The target was a lipoprotein from the bacterium Cerasicoccus.

Target sequence: MRTLIFCTWIALVLSGCGSTQEHRARQYSEAYGLLSTETQQRLLTGGIQQGDSRQAVYIALGPPQVQSWIADIEIWEYNARPVPAETPFHDGTVEQFVTPSSGAWSPSWSNKSGYLSLEFDDGKLSLWNYEEDGYPLTMKPGQSIVLPNN

Its binding site lay mostly on β-strands, where the hydrophobic side chains of I70, I73, I75 and L127 sat among acidic residues (D72, E77, E119, D121, E131) and neutral polar ones (S117, S126, N129). The binder was a 63-residue miniprotein that laid two helices against this surface.

Starting binder sequence: MYKNFQSMLELIESRIARLFRVVEALAAGGDDDESREEYDRARYLLQRNIDNYYRLLRERAAQ

This is the structural model for those sequences.
Amino acid sequence: MRTLIFCTWIALVLSGCGSTQEHRARQYSEAYGLLSTETQQRLLTGGIQQGDSRQAVYIALGPPQVQSWIADIEIWEYNARPVPAETPFHDGTVEQFVTPSSGAWSPSWSNKSGYLSLEFDDGKLSLWNYEEDGYPLTMKPGQSIVLPNN
Amino acid sequence: MYKNFQSMLELIESRIARLFRVVEALAAGGDDDESREEYDRARYLLQRNIDNYYRLLRERAAQ
């Protein structure tokens, strides 16, 4: 009884911080369920692709560390690491990343993460840029992330 | 293996043009810390897109 209530509360508290892809897919189960099996599997591995909705990217990578707009361009920024590193990142095909919100936390993770920026046009992922020695990220005091509604 | 250099180059060209105008507008803006950080982030994203554009050009030429 107590363990069940505790687990439920922990899951709710942790949904935006260190939750797994599976947990985030359940959080958006309606939208996730409409996706093809191939897309579902891709998101569960942290894979993003041009045209993904904000909800799909949230499922794959979790909440961004910084969410902002530069004019009408919606920008999500992460500390991230590519997985695997052999496929070139640049042409709008699938690329996989691990972020702190993917539940992969360790001292070695934080020392080796780079900078990832995602750019959305009309709620669809259009471009991303990754750099190993990229822009330093800190969440501003009082900043909260607006969770996607689609 | 890159399958669509032309469409990616055109997308990045368009993004560079928009970011350049945004950076110019932010350069004329206020001096507070929030405005300066927004400017710094926009400049960084502009530079990343420029670097990626030239990287794609080099990769296309190597094919």
């Amino acid at each position: 009884m107590r363990t069940l209530i505790f687990c439920t509360w922990i899951a709710l508290v942790l949904s935006g911080c260190g939750s797994t892809q599976e947990h985030r897919a359940r959080q958006y189960s309606e939208a996730y369920g409409l996706l093809s099996t191939e897309t579902q599997q891709r998101l569960l591995t942290g894979g993003i692709q041009q045209g993904d909705s904000r909800q799909a990217v949230y499922i794959a990578l979790g909440p961004p560390q910084v969410q902002s707009w530069i004019a009408d361009i919606e920008i999500w920024e992460y500390n991230a690491r590519p997985v695997p590193a052999e496929t070139p990142f640049h042409d709008g095909t699938v690329e996989q990343f691990v972020t702190p919100s993917s539940g992969a936390w360790s001292p070695s993770w934080s020392n080796k993460s780079g900078y990832l920026s995602l750019e959305f046009d009309d709620g669809k992922l259009s471009l991303w840029n990754y750099e190993e020695d990229g822009y330093p990220l800190t969440m501003k005091p009082g900043q909260s992330i607006v969770l996607p509604n689609n | 293996m890159y399958k669509n250099f032309q469409s990616m180059l055109e997308l990045i060209e368009s993004r560079i043009a928009r970011l350049f105008r945004v950076v110019e507008a932010l350069a004329a803006g206020g001096d507070d810390d929030e405005s300066r950080e927004e400017y710094d982030r926009a400049r960084y994203l502009l530079q990343r897109n420029i670097d990626n554009y030239y990287r794609l050009l080099r990769e296309r030429a190597a094919q």

On the binder's first helix, L11 and L19 rested on target L127 and I73, respectively. Binder R15 formed salt bridges with target E119 and D121, and binder R18 with target D72 and D121. The second helix set A42 and L45 against target I70, while its N49 and N52 hydrogen-bonded to target E119 and N129, respectively.

Binding was never measured; every structure and outcome here is a computed prediction. Each trial mutated the baseline, meaning the best design up to that point, and was compared with it. Mutations always refer to the binder.

## Trial 1: E59Y

E59, near the end of helix 2, had no persistent contact with the target. With tyrosine in its place, the design scored below the baseline and was set aside. The variant could not be placed on the target with confidence, and the contacts did not explain the loss.

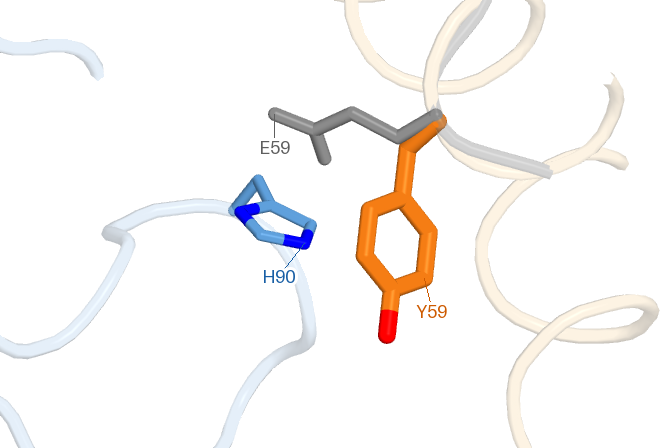
E59Y near target H90, with the variant laid onto the earlier pose; the old side chain is gray, the new one orange and the target blue. In every panel, a dashed line is a polar contact in that particular model; the description keeps to bonds found in a majority of the models.

## Trial 2: M8L

M8, on helix 1, made no lasting contact with the target. Its mutation to leucine scored above the baseline and was carried forward. L8 packed against target M139, K140 and P141, although binder A42 lost its contact with target I70. Leucine is less flexible than methionine and may have settled more readily against the nonpolar parts of this segment.

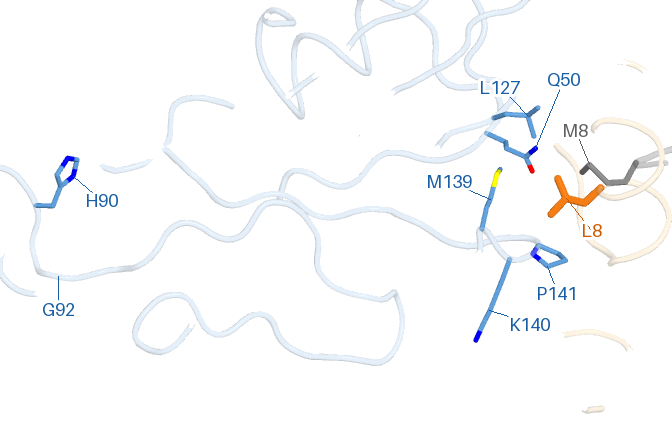
M8L among target residues including L127, M139, K140 and P141.

## Trial 3: L56N

L56, on helix 2, lay against target T138. Exchanged for asparagine, which is similar in size but polar, it gave a design that scored far below the baseline, so leucine stayed. No reliable pose emerged. The mutation probably sacrificed a nonpolar contact, and asparagine's low helix propensity may have added to the cost.

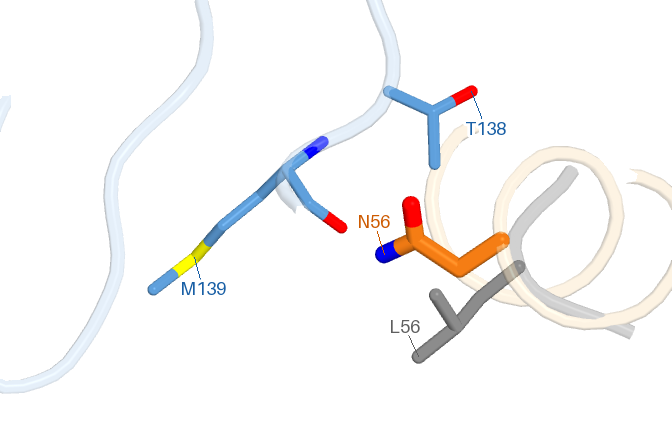
L56N beside target T138 and M139, with the variant laid onto the earlier pose.

## Trial 4: E59M

In the baseline carrying L8, binder E59 touched target T138 and K140 and formed a salt bridge with the lysine. Methionine at this position scored below the baseline and was not kept. M59 still touched both residues but could not pair with the charge. The missing salt bridge was a plausible cause, though it could not account for trial 1, whose baseline had no steady bridge to lose.

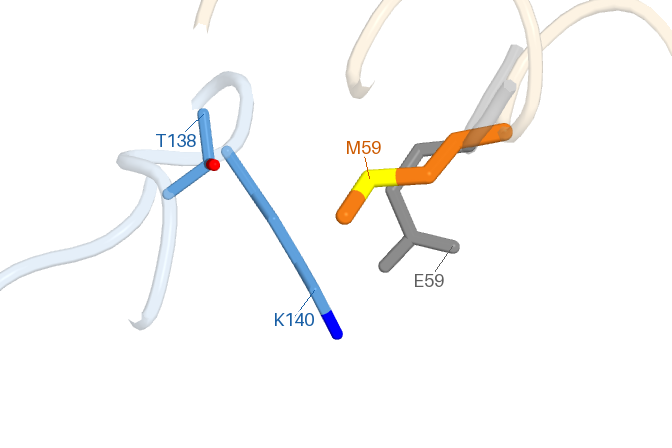
E59M with target T138 and K140.

## Trial 5: N49F

N49, on helix 2, hydrogen-bonded to target E119 in the middle of the site. The phenylalanine variant scored far below the baseline and was dropped. Its placement on the target was uncertain. Phenylalanine has no side-chain hydrogen-bond donor, so it may have covered the carboxylate of E119 without offering it a partner.

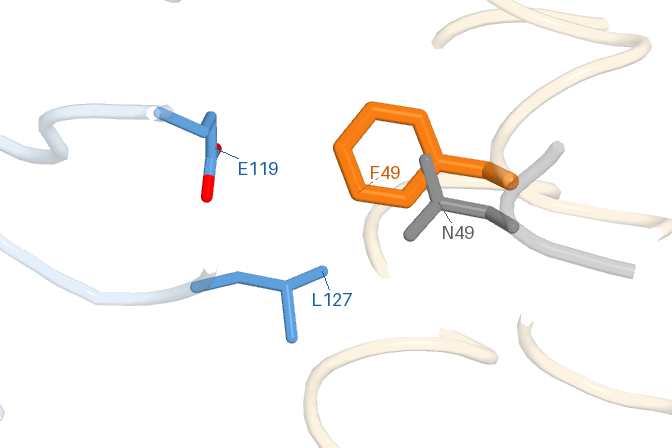
N49F with target E119 and L127.

## Trial 6: V22I

V22, on helix 1, only grazed target I70 and A71. Isoleucine, larger by one carbon, scored about level with the baseline, and valine remained. I22 made firmer contact with target A71, but that small addition apparently mattered little.

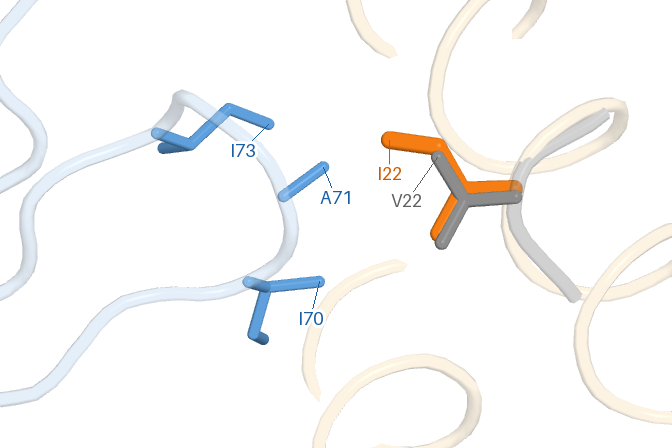
V22I with target I70, A71 and I73.

## Trial 7: L45F

L45, on helix 2, sat against target I70 and E119. With phenylalanine there, the design scored above the baseline and replaced it. The ring spanned target I70, I75, E77 and S117. Elsewhere, binder L19 reached target I70 and binder R41 hydrogen-bonded to target S68, while the backbone of binder Y2 lost a hydrogen bond to target Q50. A broad, flat side chain probably covered the two isoleucines and their surroundings more fully than leucine had.

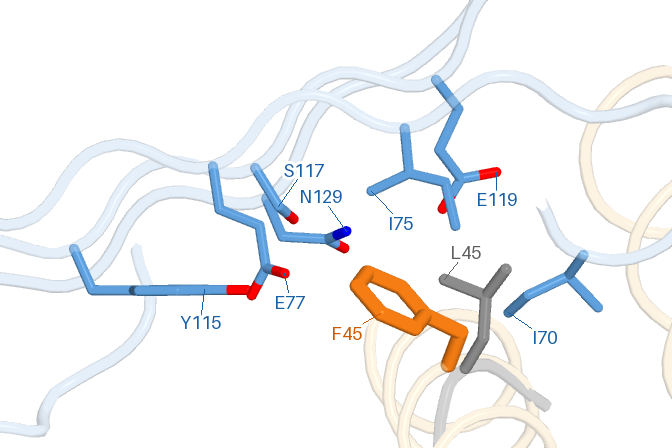
L45F among target residues including I70, I75, E77, S117 and E119.

## Trial 8: N52V

The amide of N52, on helix 2, hydrogen-bonded to target N129. Valine in its place scored far below the baseline, which stood unchanged. The prediction gave no dependable arrangement of the two proteins. Loss of the hydrogen bond was a likely cause, although β-branched valine is also an awkward fit in a helix.

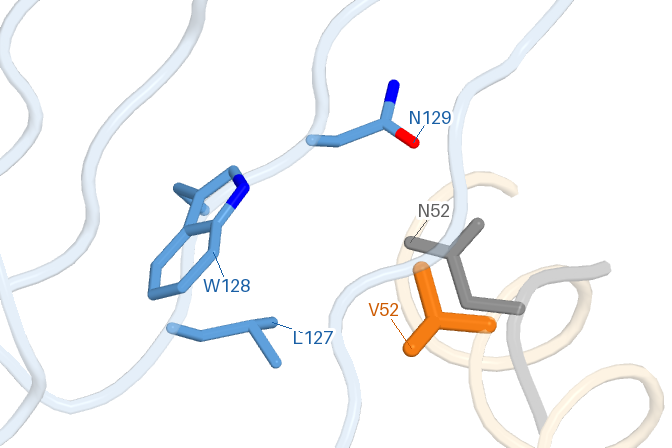
N52V with target L127, W128 and N129.

## Trial 9: Y44R

Y44, on helix 2, by then only brushed target Y115 and E131. The arginine variant scored above the baseline and was adopted. R44 itself made no consistent contact, but its neighbors shifted. Binder F45 gained contact with target E119, and binder R48 traded a salt bridge with target E131 for a hydrogen bond to target Y115. Binder R41 packed against target S68 instead of hydrogen-bonding to it. These exchanges offered no clear explanation, though added positive charge may have suited the acidic surface.

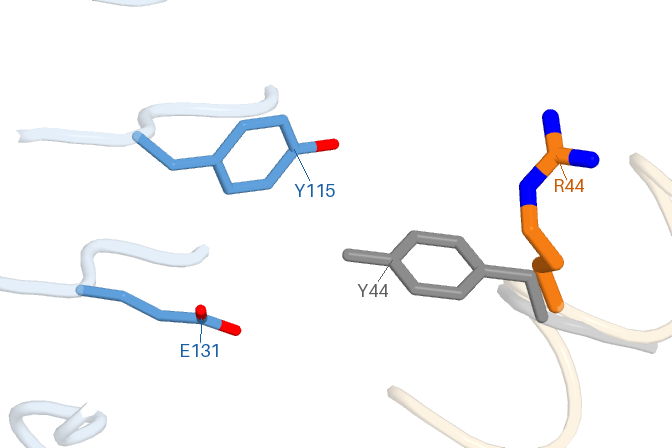
Y44R with target Y115 and E131.

## Trial 10: F45L + R48Q

Two residues of helix 2 were mutated together. F45 had covered target I70, I75, E77, S117 and E119, while R48 had hydrogen-bonded to target Y115 and touched N129. The pair scored far below the baseline, and neither mutation was retained.

L45 no longer reached target E77 or S117, and Q48 hydrogen-bonded to target Y115 and S117. Binder L19 and V22 left target I70, although A42 regained it. Loss of the aromatic ring was a reasonable suspect given trial 7, but its effect could not be separated from that of removing the arginine.

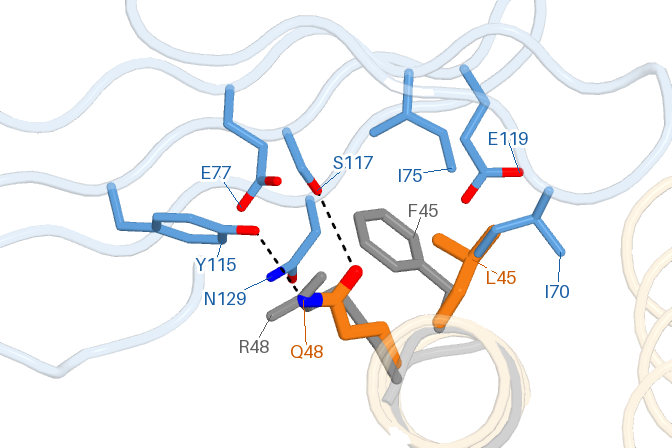
F45L + R48Q among target residues including I70, I75, Y115, S117 and N129.

## Trial 11: R48M + N49W

This trial changed adjacent residues on helix 2: R48, which contacted target Y115 and N129, and N49, the hydrogen-bond partner of target E119. Together the mutations scored above the baseline, and both were carried forward.

W49 preserved the hydrogen bond to target E119 and also lay across L127, W128 and N129, while M48 rested on target N129. Binder R44 gained a salt bridge with target E77, binder E38 a hydrogen bond to the backbone of target A71, and binder A42 contact with target I70. Some contacts near the binder's N-terminus were lost.

Unlike the phenylalanine of trial 5, tryptophan combines a large ring with an NH donor, which may explain how it suited a spot both acidic and hydrophobic. Neither mutation was tried alone, however, so the gain belonged to the pair.

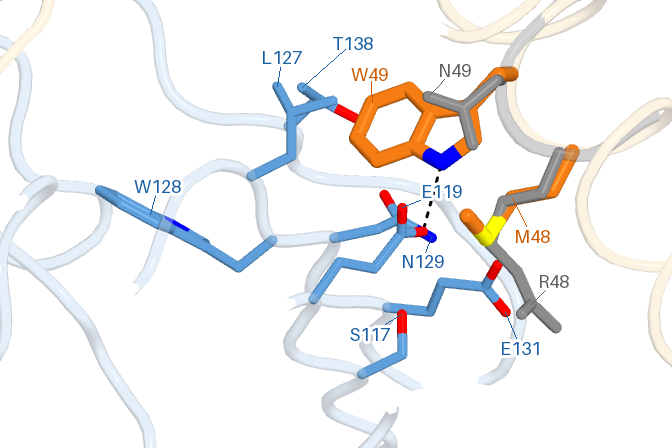
R48M + N49W among target residues including E119, L127, W128 and N129.

## Trial 12: R55K

R55, on helix 2, leaned on target P136. Lysine scored about the same as the baseline, so arginine was left in place. K55 kept the charge but had no stable contact, suggesting that the touch on P136 contributed little.

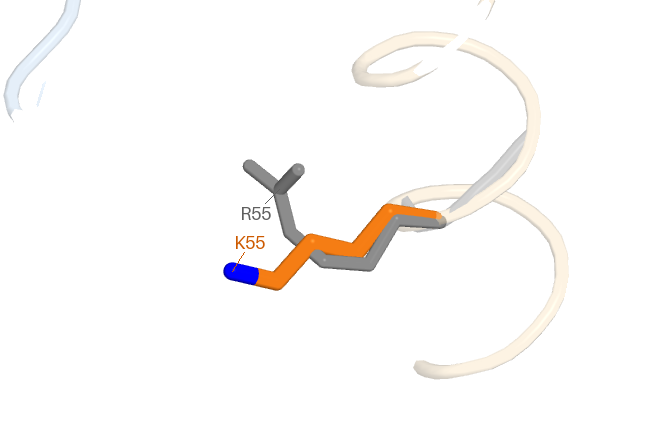
R55K, with the old binder laid onto the new pose and no target residue close enough to draw.

## Trial 13: A42W

The methyl group of A42, on helix 2, met target I70. Tryptophan here scored far below the baseline and was discarded. W42 contacted target W69, I70 and I75, and binder F5 and L8 regained contacts with target residues 139 to 141. However, binder R18 lost its salt bridge with target D121, and binder R15 and E38 lost their hydrogen bonds to target S126 and A71. The bulky ring probably shifted the binder, gaining local packing at the expense of the overall fit.

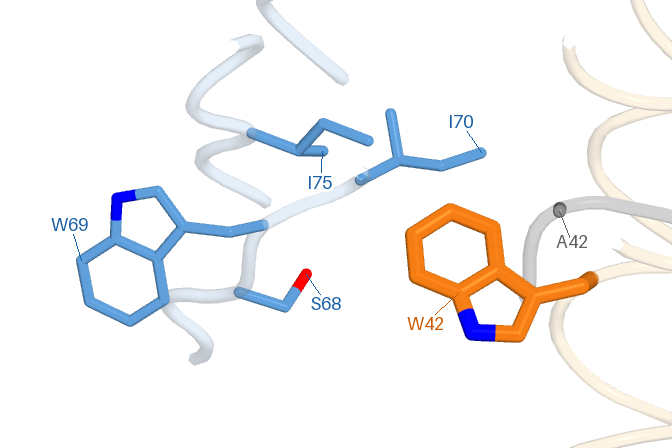
A42W with target S68, W69, I70 and I75.

## Trial 14: R15K + A42L

R15, on helix 1, bridged target E119 and D121, hydrogen-bonded to S126 and lay against I73 and L127. A42, on helix 2, touched target I70. The double mutant scored far below the baseline and went no further. It had no trustworthy pose. Lysine may have been unable to reproduce arginine's spread of interactions, or leucine may have crowded position 42, as tryptophan seemed to; the trial could not distinguish these causes.

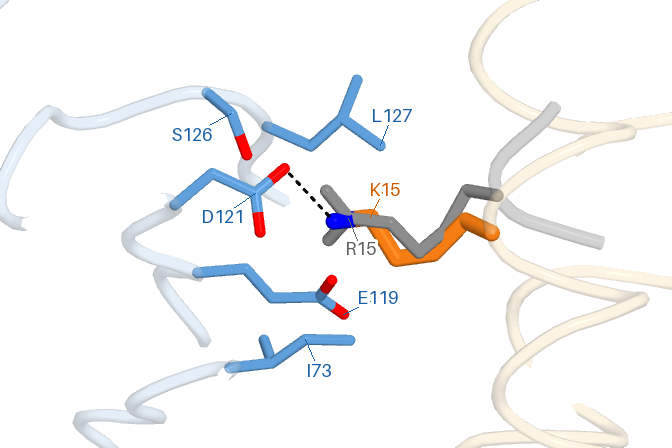
R15K with target I73, E119, D121, S126 and L127.

## Trial 15: F5D

F5, early in helix 1, had no sustained contact with the target in this baseline. Aspartate there scored roughly even with it and was not adopted. D5 made no regular contact either, which probably explained why so large a chemical change was tolerated.

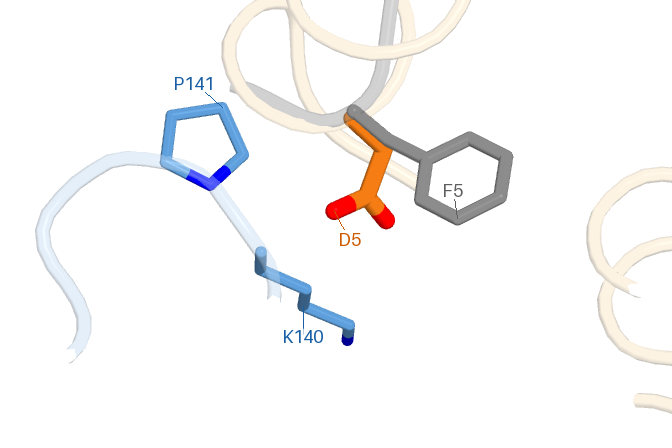
F5D near target K140 and P141.

## Trial 16: Y2V

Y2, in the binder's N-terminal loop, touched target Q50 and L127 and hydrogen-bonded to Q50 through its backbone. The valine variant scored on a par with the baseline, which was retained. V2 kept both interactions with target Q50 and added a backbone hydrogen bond to target G142, while binder R15 lost its bond to target S126. These changes either balanced or were minor.

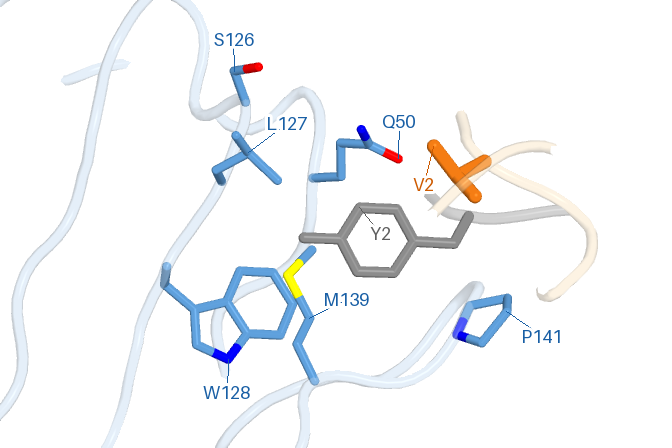
Y2V among target residues including Q50, S126, L127 and P141.

## Trial 17: Q63N

Q63, the binder's C-terminal residue, had no persistent partner on the target. Shortened to asparagine, it gave a design that scored level with the baseline and was not kept. N63 was equally unengaged, as might be expected of a conservative change at a free end.

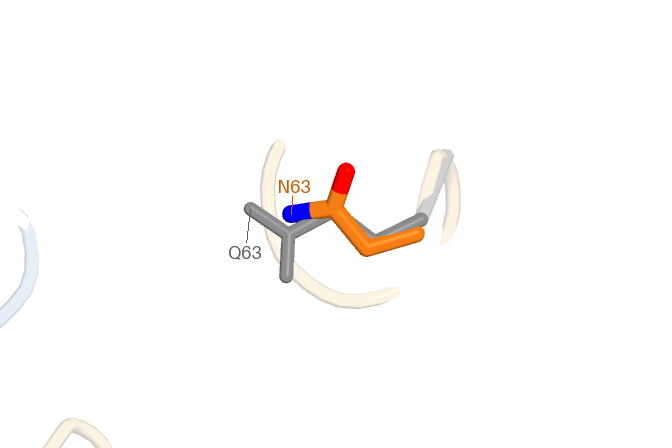
Q63N, with the old binder laid onto the new pose and no target residue near enough to show.

## Trial 18: Y2A

Binder Y2, with its contacts to target Q50 and L127, was cut back to alanine. The variant scored about the same as the baseline, and tyrosine stayed. A2 held no steady contact with the target. Taken with trial 16, this suggested that the interactions at position 2 were dispensable.

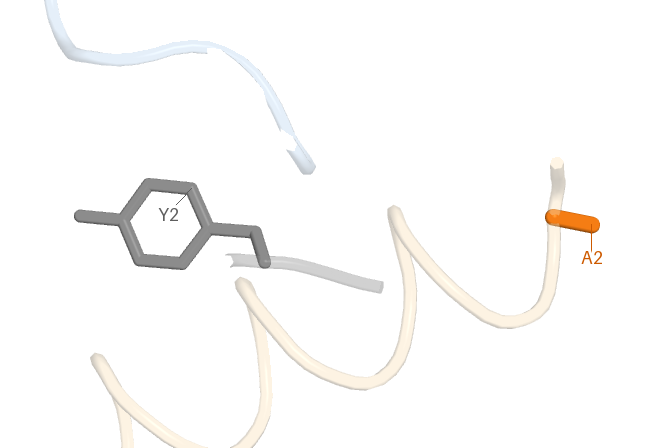
Y2A, with the old binder laid onto the new pose and no target residue within drawing range.

## What the predictions favored

The best design was that of trial 11, carrying M8L + Y44R + L45F + R48M + N49W. It scored far above the starting design, and its interface was predicted with confidence.

Final binder sequence: MYKNFQSLLELIESRIARLFRVVEALAAGGDDDESREEYDRARRFLQMWIDNYYRLLRERAAQ

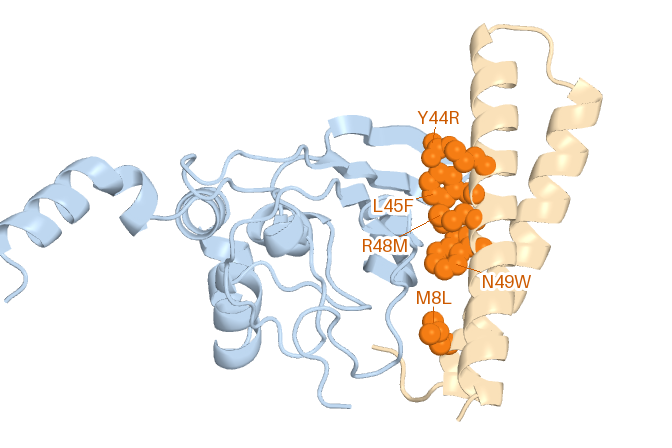
The final complex, with the target pale blue, the binder pale orange and the side chains that differ from the start as orange spheres.

The predictions favored a binder that covered the target's hydrophobic strand residues while supplying partners for the polar groups among them. On helix 2, this meant an aromatic ring at position 45 over target I70 and I75, a hydrogen-bond donor at 49 for target E119 (best as tryptophan, together with M48), and asparagine at 52 for target N129. Leucine was preferred at binder positions 8 and 56, arginine at 44 and glutamate at 59. On helix 1, R15 and R18 paired with the target's acidic residues, though neither was mutated alone.

The predictions disfavored purely nonpolar side chains at binder positions 49 and 52, a polar replacement at 56, and bulk at 42, where alanine sufficed. The mutations tried at positions 2, 5, 22, 55 and 63 made little difference. Added packing was most promising where it left the central hydrogen bonds and salt bridges intact.